Fitting a minibinder to a nucleotidyltransferase domain

How does a small protein grip a surface where greasy side chains lie beside clusters of charge? Covering nonpolar groups is usually favorable, but taking water away from a charge is costly unless a partner replaces it. That is the problem posed by this site on a nucleotidyltransferase domain-containing protein from an Alphaproteobacteria bacterium. All structures and binding outcomes here are computed, not measured.

Target: MHTISEPFEAARFAASVVRRHIPDPSYKVFLFGSRADGSAHERSDIDIGIEGPAPVASAILAAIEDDLEEAPTLYSFDFVDFSRLPEKVRQVAQTRTSL

Starting binder, 84 residues: SLLRERLYELMERIFELFLDWFYDLLEAIVRAIREAREGGGDPEDAPEEAEEELERAASWLAWQFYKFFKRFFRALRRLLYRRA

Computed backbone of the complex, before any changes:
Amino acid sequence: MHTISEPFEAARFAASVVRRHIPDPSYKVFLFGSRADGSAHERSDIDIGIEGPAPVASAILAAIEDDLEEAPTLYSFDFVDFSRLPEKVRQVAQTRTSL
Amino acid sequence: SLLRERLYELMERIFELFLDWFYDLLEAIVRAIREAREGGGDPEDAPEEAEEELERAASWLAWQFYKFFKRFFRALRRLLYRRA
Repeated sequence: MHTISEPFEAARFAASVVRRHIPDPSYKVFLFGSRADGSAHERSDIDIGIEGPAPVASAILAAIEDDLEEAPTLYSFDFVDFSRLPEKVRQVAQTRTSL
Repeated sequence: SLLRERLYELMERIFELFLDWFYDLLEAIVRAIREAREGGGDPEDAPEEAEEELERAASWLAWQFYKFFKRFFRALRRLLYRRA
């Protein structure tokens, strides 16, 4: 089994998992948080966001989260639907890197 | 199944209601801190920097709590789902 050790490669793999469940291009998949703004340390999580015209169904989000948990990588992922994100925390995605 | 989908949406709704309540509490705490700083004899140096630091810390905490509670509710949903 191939283990993904490079963080941006892991992020691109996560995006491919998301696209398997949500192929609609009107939904944008992106890296945000410390990995996107350059403040990450070696052990930082990888924050993956999705944002589109409507909230993603909760069961679909859960299926994506389950698949990301099984990813062959050293990193943990946080996966967030920005359409469901409380206003208080939306500023966390000021810097985004498209995936 | 429709039952599973309904359970997932119910758990999501409960999570959202909890976050609304929790963030109201967090905001009240931040307001209390701000009021204590402003009422404690105003230092004239850089109050904008102190306010920016407080806002940044509150936002960072709000994000950490979001992730923590999201993981907690996911674990709770998985526990309940196993029973079904």

Residues belong to the binder unless marked as the target's. Each mutant is built on and compared with the baseline, the best design so far.

Problem: Sort Y8F, E16K and Y66F together into a bin: stronger, weaker or unchanged.

Solution: Much weaker, by prediction, with no reliable pose. In the baseline, Y8 lies against target S58, A59 and A62, and Y66 against target V80, L85 and P86. Both lose a hydroxyl, while E16, which pairs with target R84, turns positive. Repulsion is plausible, but no edit is isolated.

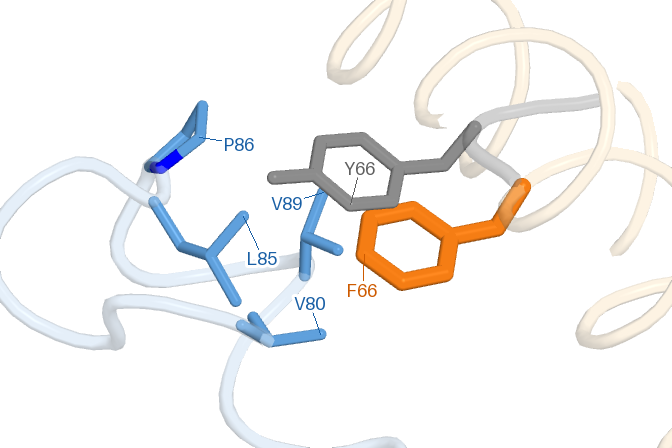
Y66F, old side chain gray and new orange, with target V80, L85, P86 and V89 in blue. Only one of the repeated predictions is pictured each time, with dashes for its possible hydrogen bonds; the discussion ignores those that don't recur across predictions.

Problem: Does the E12W, E16V, A62L mutant bind more tightly or more loosely?

Solution: Far more loosely, the model predicts, and its placement is uncertain. Helix 1 gives up two acids beside target R84, probably costing attraction. A62L also adds bulk near target K88 and V89.

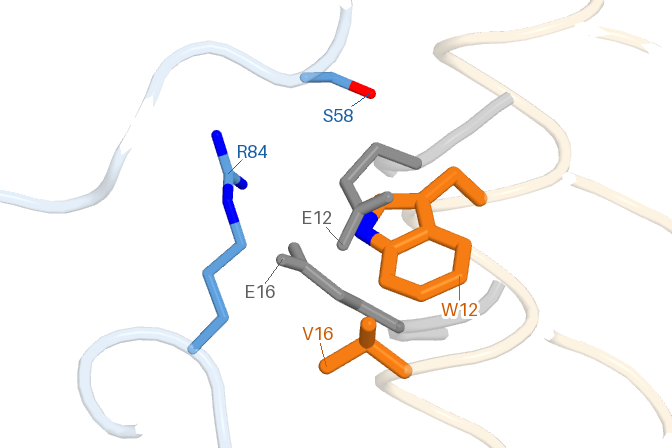
E12W and E16V, overlaid on the baseline pose, near target S58 and R84.

Problem: Do Y66H and R74M leave binding unchanged?

Solution: No, predicted binding falls steeply, and no convincing complex forms. On helix 2, histidine offers a nonpolar patch a smaller, more polar ring, and methionine cannot replace R74's salt bridges to target E65, D66 and E69.

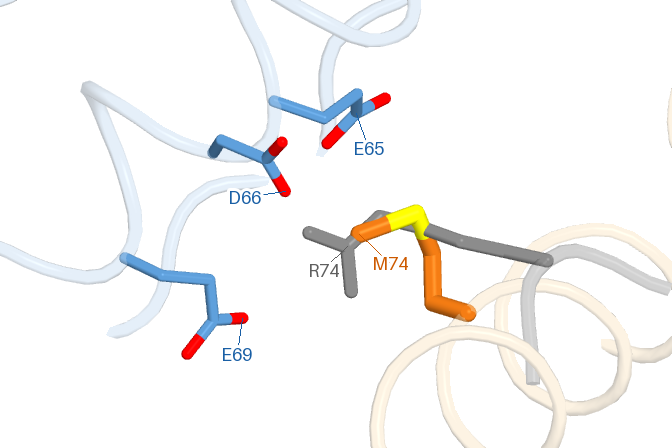
R74M with target E65, D66 and E69.

Problem: Are E12D, S59G and W63L likely to hurt the interaction?

Solution: Yes, they are predicted to hurt it. W63, on helix 2, covers target F32, V80 and V92, but leucine misses the phenylalanine. D12 keeps target S58 and loses target R84, and glycine may loosen helix 2. The binder shifts, pulling Y8 off target S58 and A59.

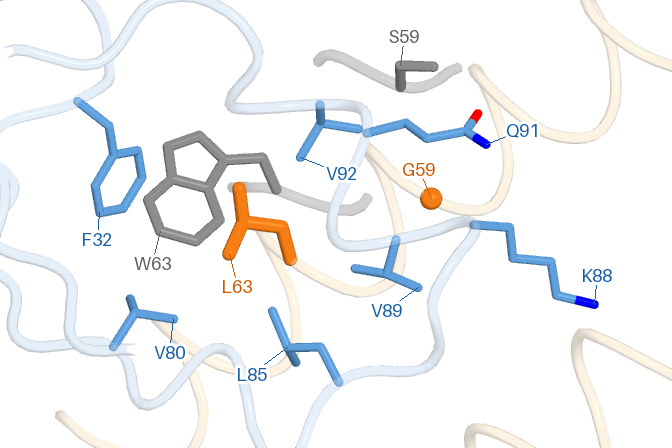
W63L and S59G with target F32, V80, K88, V89 and V92.

Problem: Where do Y8L, W63P and R77Q land: stronger, weaker or unchanged?

Solution: Much weaker in the model, with no settled pose. Two interface rings disappear, and proline, lacking a backbone NH, probably disrupts helix 2. R77 only grazes the target in the baseline.

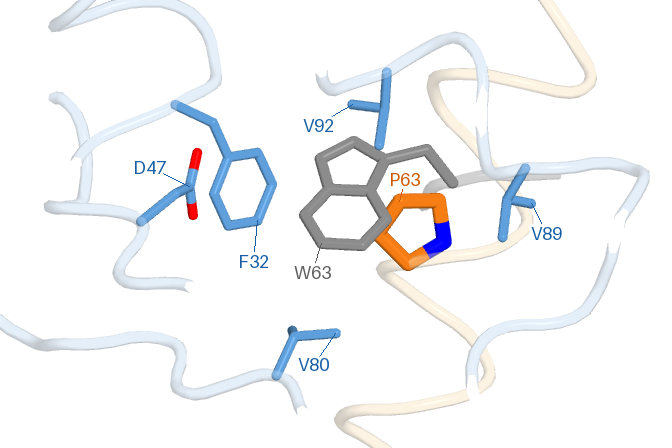
W63P, overlaid on the baseline pose, near target F32, V80 and V92.

Problem: With E12D and E55D, is binding tighter or looser?

Solution: Tighter, by prediction, so both edits enter the baseline. The shorter D12 no longer rests on target R84 but gains a hydrogen bond to target S58. Position 55 makes no lasting contact either way, so that bond is the likelier explanation, though E12D is not tested alone.

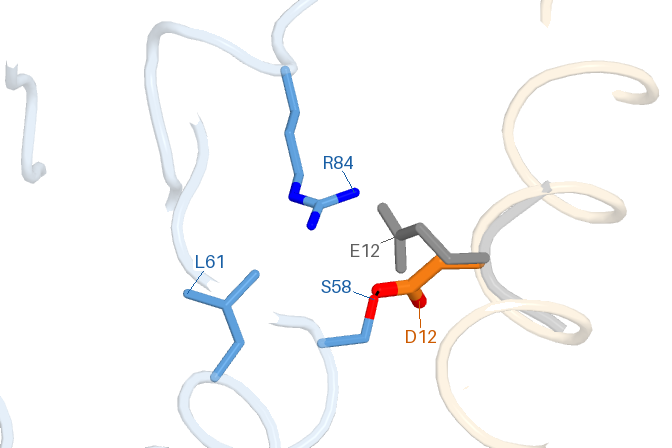
E12D with target S58, L61 and R84.

Problem: Is binding the same after E49R and W63L?

Solution: No, computed binding drops sharply, leaving no trustworthy pose. E49 has no steady target partner, so suspicion falls on losing the tryptophan against target F32 and V92, although the charge reversal could contribute.

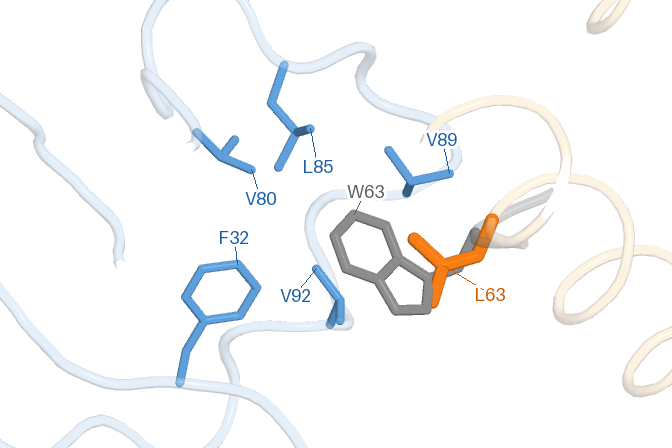
W63L, overlaid on the baseline pose, near target F32, V80 and V92.

Problem: Should we expect W63L and R74Y to hurt?

Solution: Yes, the predicted damage is large. Leucine misses target F32, and Y74 exchanges three salt bridges for packing against target L61 and E65. The binder moves, separating Y8 from target S58 and A62, and Y66 from target P86. Either edit could be responsible.

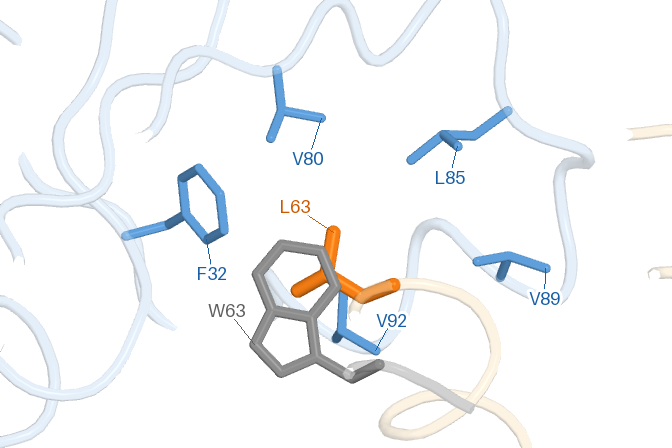
W63L with target F32, V80 and V92.

Problem: Stronger, weaker or unchanged: which fits L25P with W63L?

Solution: Much weaker, as modelled, with no dependable placement. L25 has no stable target contact, but proline there may distort helix 1, on top of the lost ring at 63.

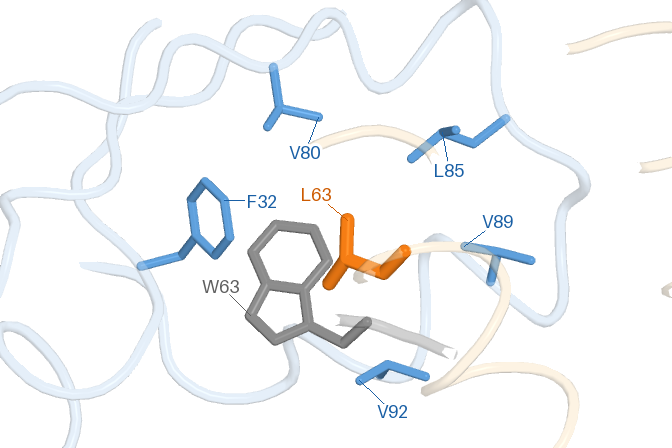
W63L beside target F32, V89 and V92.

Problem: Do I14A, R74Y and Y81E tighten or loosen binding?

Solution: They are predicted to tighten it, and all three join the baseline. Y74 gives up arginine's salt bridges but lies against target E65 and E69 and hydrogen-bonds to target D66. Elsewhere, D12 gains a salt bridge to target R84 and K67 meets target D78, while R78 loses its bridge to target E69.

Contacts do not explain any benefit from the other edits: position 14 has no steady partner, and E81 puts a like charge near target D66. The gain belongs to the trio, but suggests that a ring with a hydroxyl can suit an acidic surface.

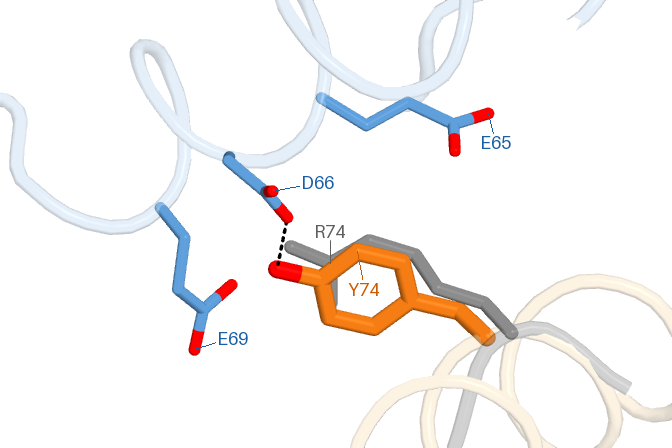
R74Y with target E65, D66 and E69.

Problem: Do E27D, K70V and R77K leave binding as it is?

Solution: No, predicted binding plunges, and the pose is unresolved. E27D and R77K preserve charge, though R77 now pairs with target D66. The likelier loss is K70, whose amine links target E65 and the backbone of target F79. Valine can make neither bond.

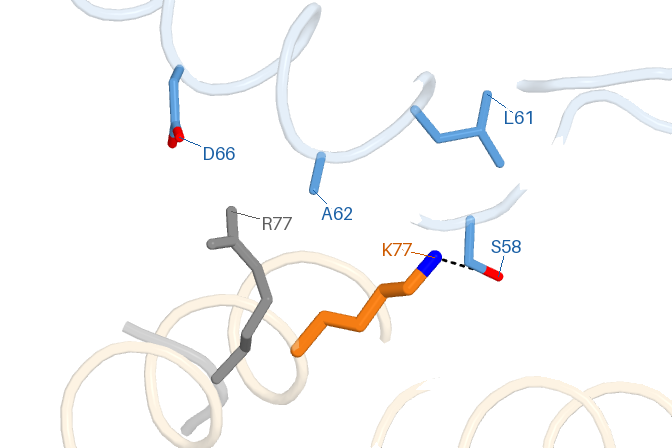
R77K with target A62 and D66.

Problem: Are E16L and Y66F likely to do harm?

Solution: Yes, a great deal in the model. Leucine forfeits the salt bridge to target R84. F66 still covers target V80 and L85 but loses target P86. A new bridge from D24 to target K88 apparently cannot compensate.

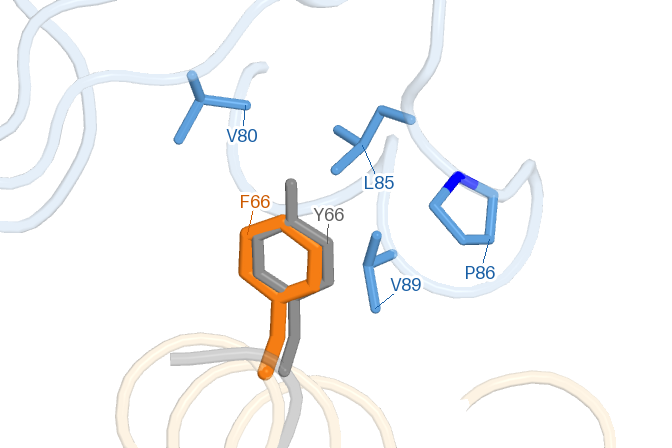
Y66F with target V80, L85 and P86.

Problem: Sort W63L with Y66H: stronger, weaker or unchanged?

Solution: Much weaker, by prediction. Position 63 trades target F32 and V92 for target V89, and H66 loses target P86. Although W60 picks up target V92, the smaller side chains seem to cover this patch poorly.

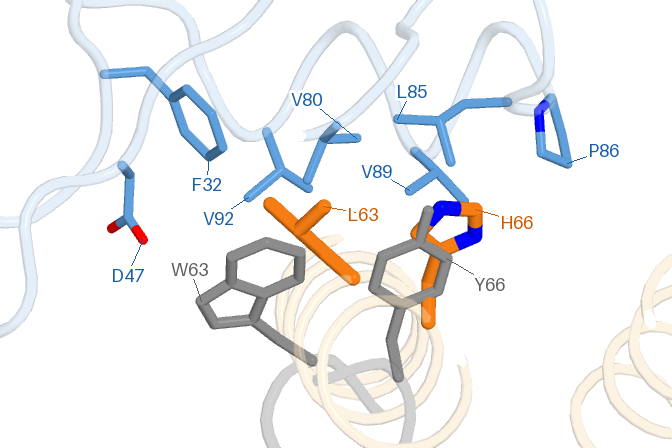
W63L and Y66H with target F32, V80, L85, P86, V89 and V92.

Problem: Does the W63L, K70M, F73Y mutant hold more tightly or more loosely?

Solution: Far more loosely, as computed. L63 misses target F32, and uncharged methionine loses both of K70's polar links. Y73 gains a hydrogen bond to target S58, but in a shifted pose that strips Y8 of its packing.

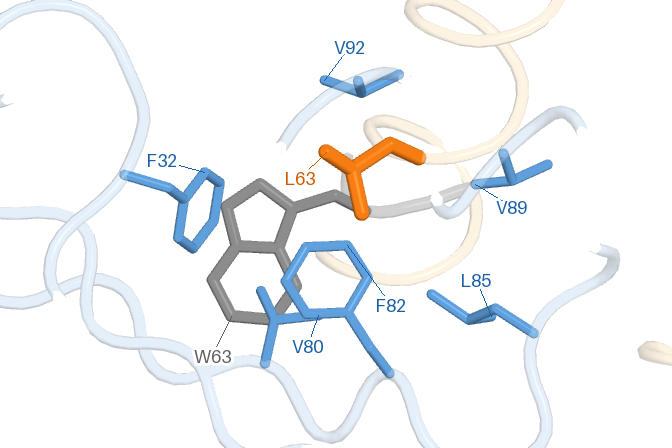
W63L, with the old binder overlaid on the new pose, near target F32, V80 and V92.

Problem: Is binding unchanged by Y8I, Y66V and Y74W?

Solution: No, it is predicted to fall heavily, with no clear pose. Two packing rings become beta-branched residues, which tend to suit helices poorly, and tryptophan lacks the hydroxyl that Y74 can offer target D66.

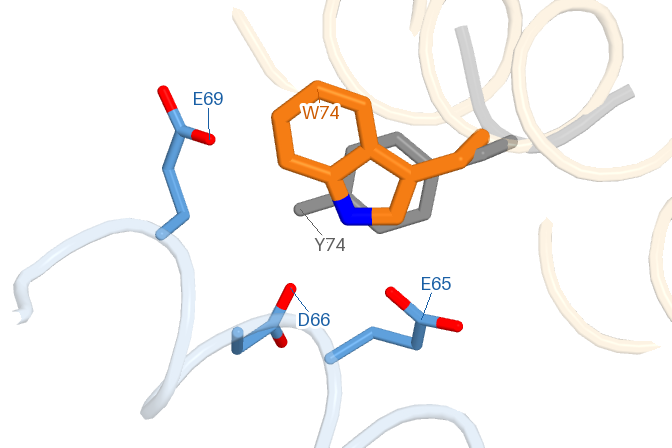
Y74W with target E65, D66 and E69.

Problem: Would E9Q, R77H and R78A hurt the interaction?

Solution: Yes, severely, says the model, which cannot place this mutant reliably. E9 only brushes target S58, whereas both arginines pair with target D66. Removing their charges is the probable cost, especially with E81 nearby.

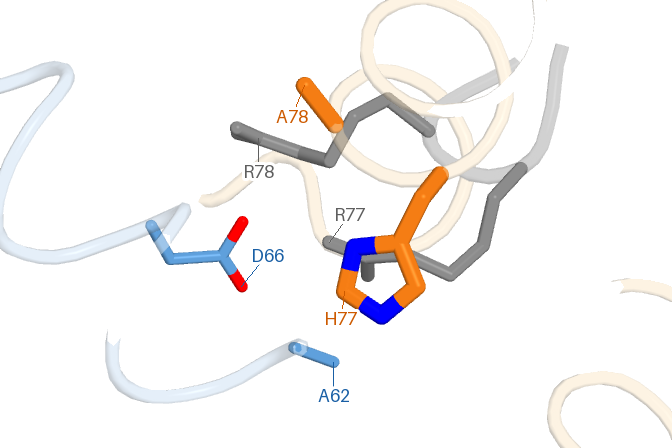
R77H and R78A, overlaid on the baseline pose, near target A62 and D66.

Problem: Do E5L and R71E give a stronger, weaker or unchanged binder?

Solution: A much weaker one, by prediction, without a credible pose. E5 is marginal to the interface, but R71 bridges target D45 and D78. Glutamate there would presumably repel both.

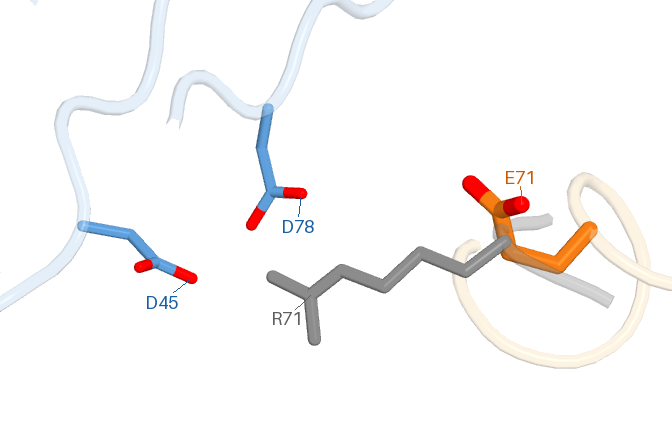
R71E with target D45 and D78.

Problem: Is binding tighter or looser with Y8F and Y74F?

Solution: Far looser in the model, and the pose is uncertain, though only two hydroxyls are removed. Losing Y74's hydrogen bond to target D66 may explain it. Y8 only packs in this baseline, so its contacts show no clear role for its hydroxyl.

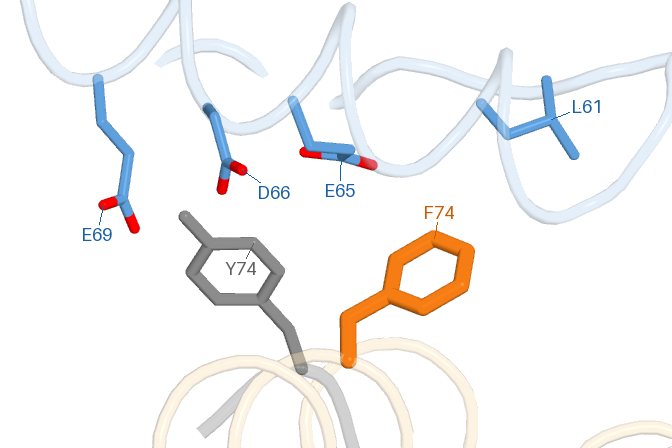
Y74F with target E65, D66 and E69.

Problem: Do A62Y, K70R and Y74K leave binding unchanged?

Solution: No, predicted binding goes down a long way. R70 keeps the bridge to target E65 but loses the backbone bond to target F79. K74 pairs with target E69 but drops the bond to target D66, while Y62 settles against target V89. Complementary charge alone appears insufficient.

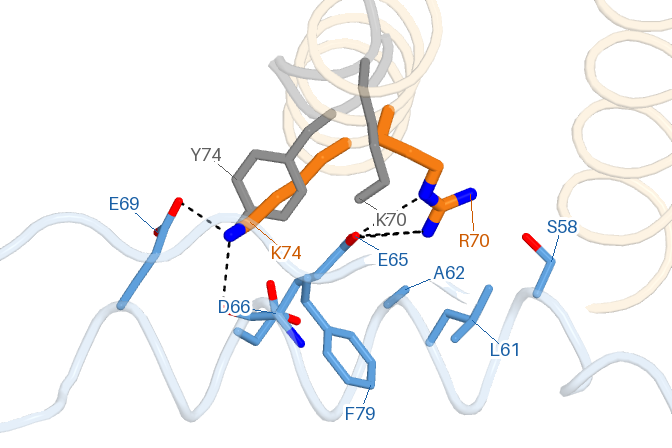
Y74K and K70R with target E65, D66, E69 and F79.

The best design overall carries E12D, I14A, E55D, R74Y and Y81E. It is predicted to bind better than the start, with moderate confidence in its interface.

Final binder: SLLRERLYELMDRAFELFLDWFYDLLEAIVRAIREAREGGGDPEDAPEEAEEELDRAASWLAWQFYKFFKRFFYALRRLLERRA

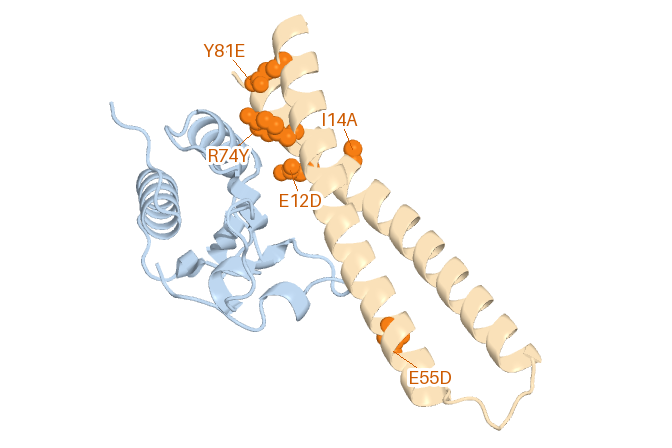
The final complex, target pale blue and binder pale orange, with side chains changed from the start as orange spheres.

The predictions favor large aromatics over the target's nonpolar patch: W63 on target F32 and V92, Y66 on target V80, L85 and P86, and Y23, never edited, on target P86 and K88. On helix 1, they also favor Y8 against target S58, A59 and A62, and acids at 12 and 16 facing target R84, with D12 hydrogen-bonding to target S58.

Along the target's acidic surface, they favor positive side chains: K70 for target E65 and the target F79 backbone, R71 for target D45 and D78, and R77 and R78 for target D66. At 74, tyrosine supplies both packing and a hydrogen bond.

Because every mutant combines edits, these preferences are inferences. The predictions argue against shrinking W63, removing hydroxyls from interface tyrosines, neutralizing or reversing the paired charges at 16, 70, 71, 77 and 78, and putting proline in either helix.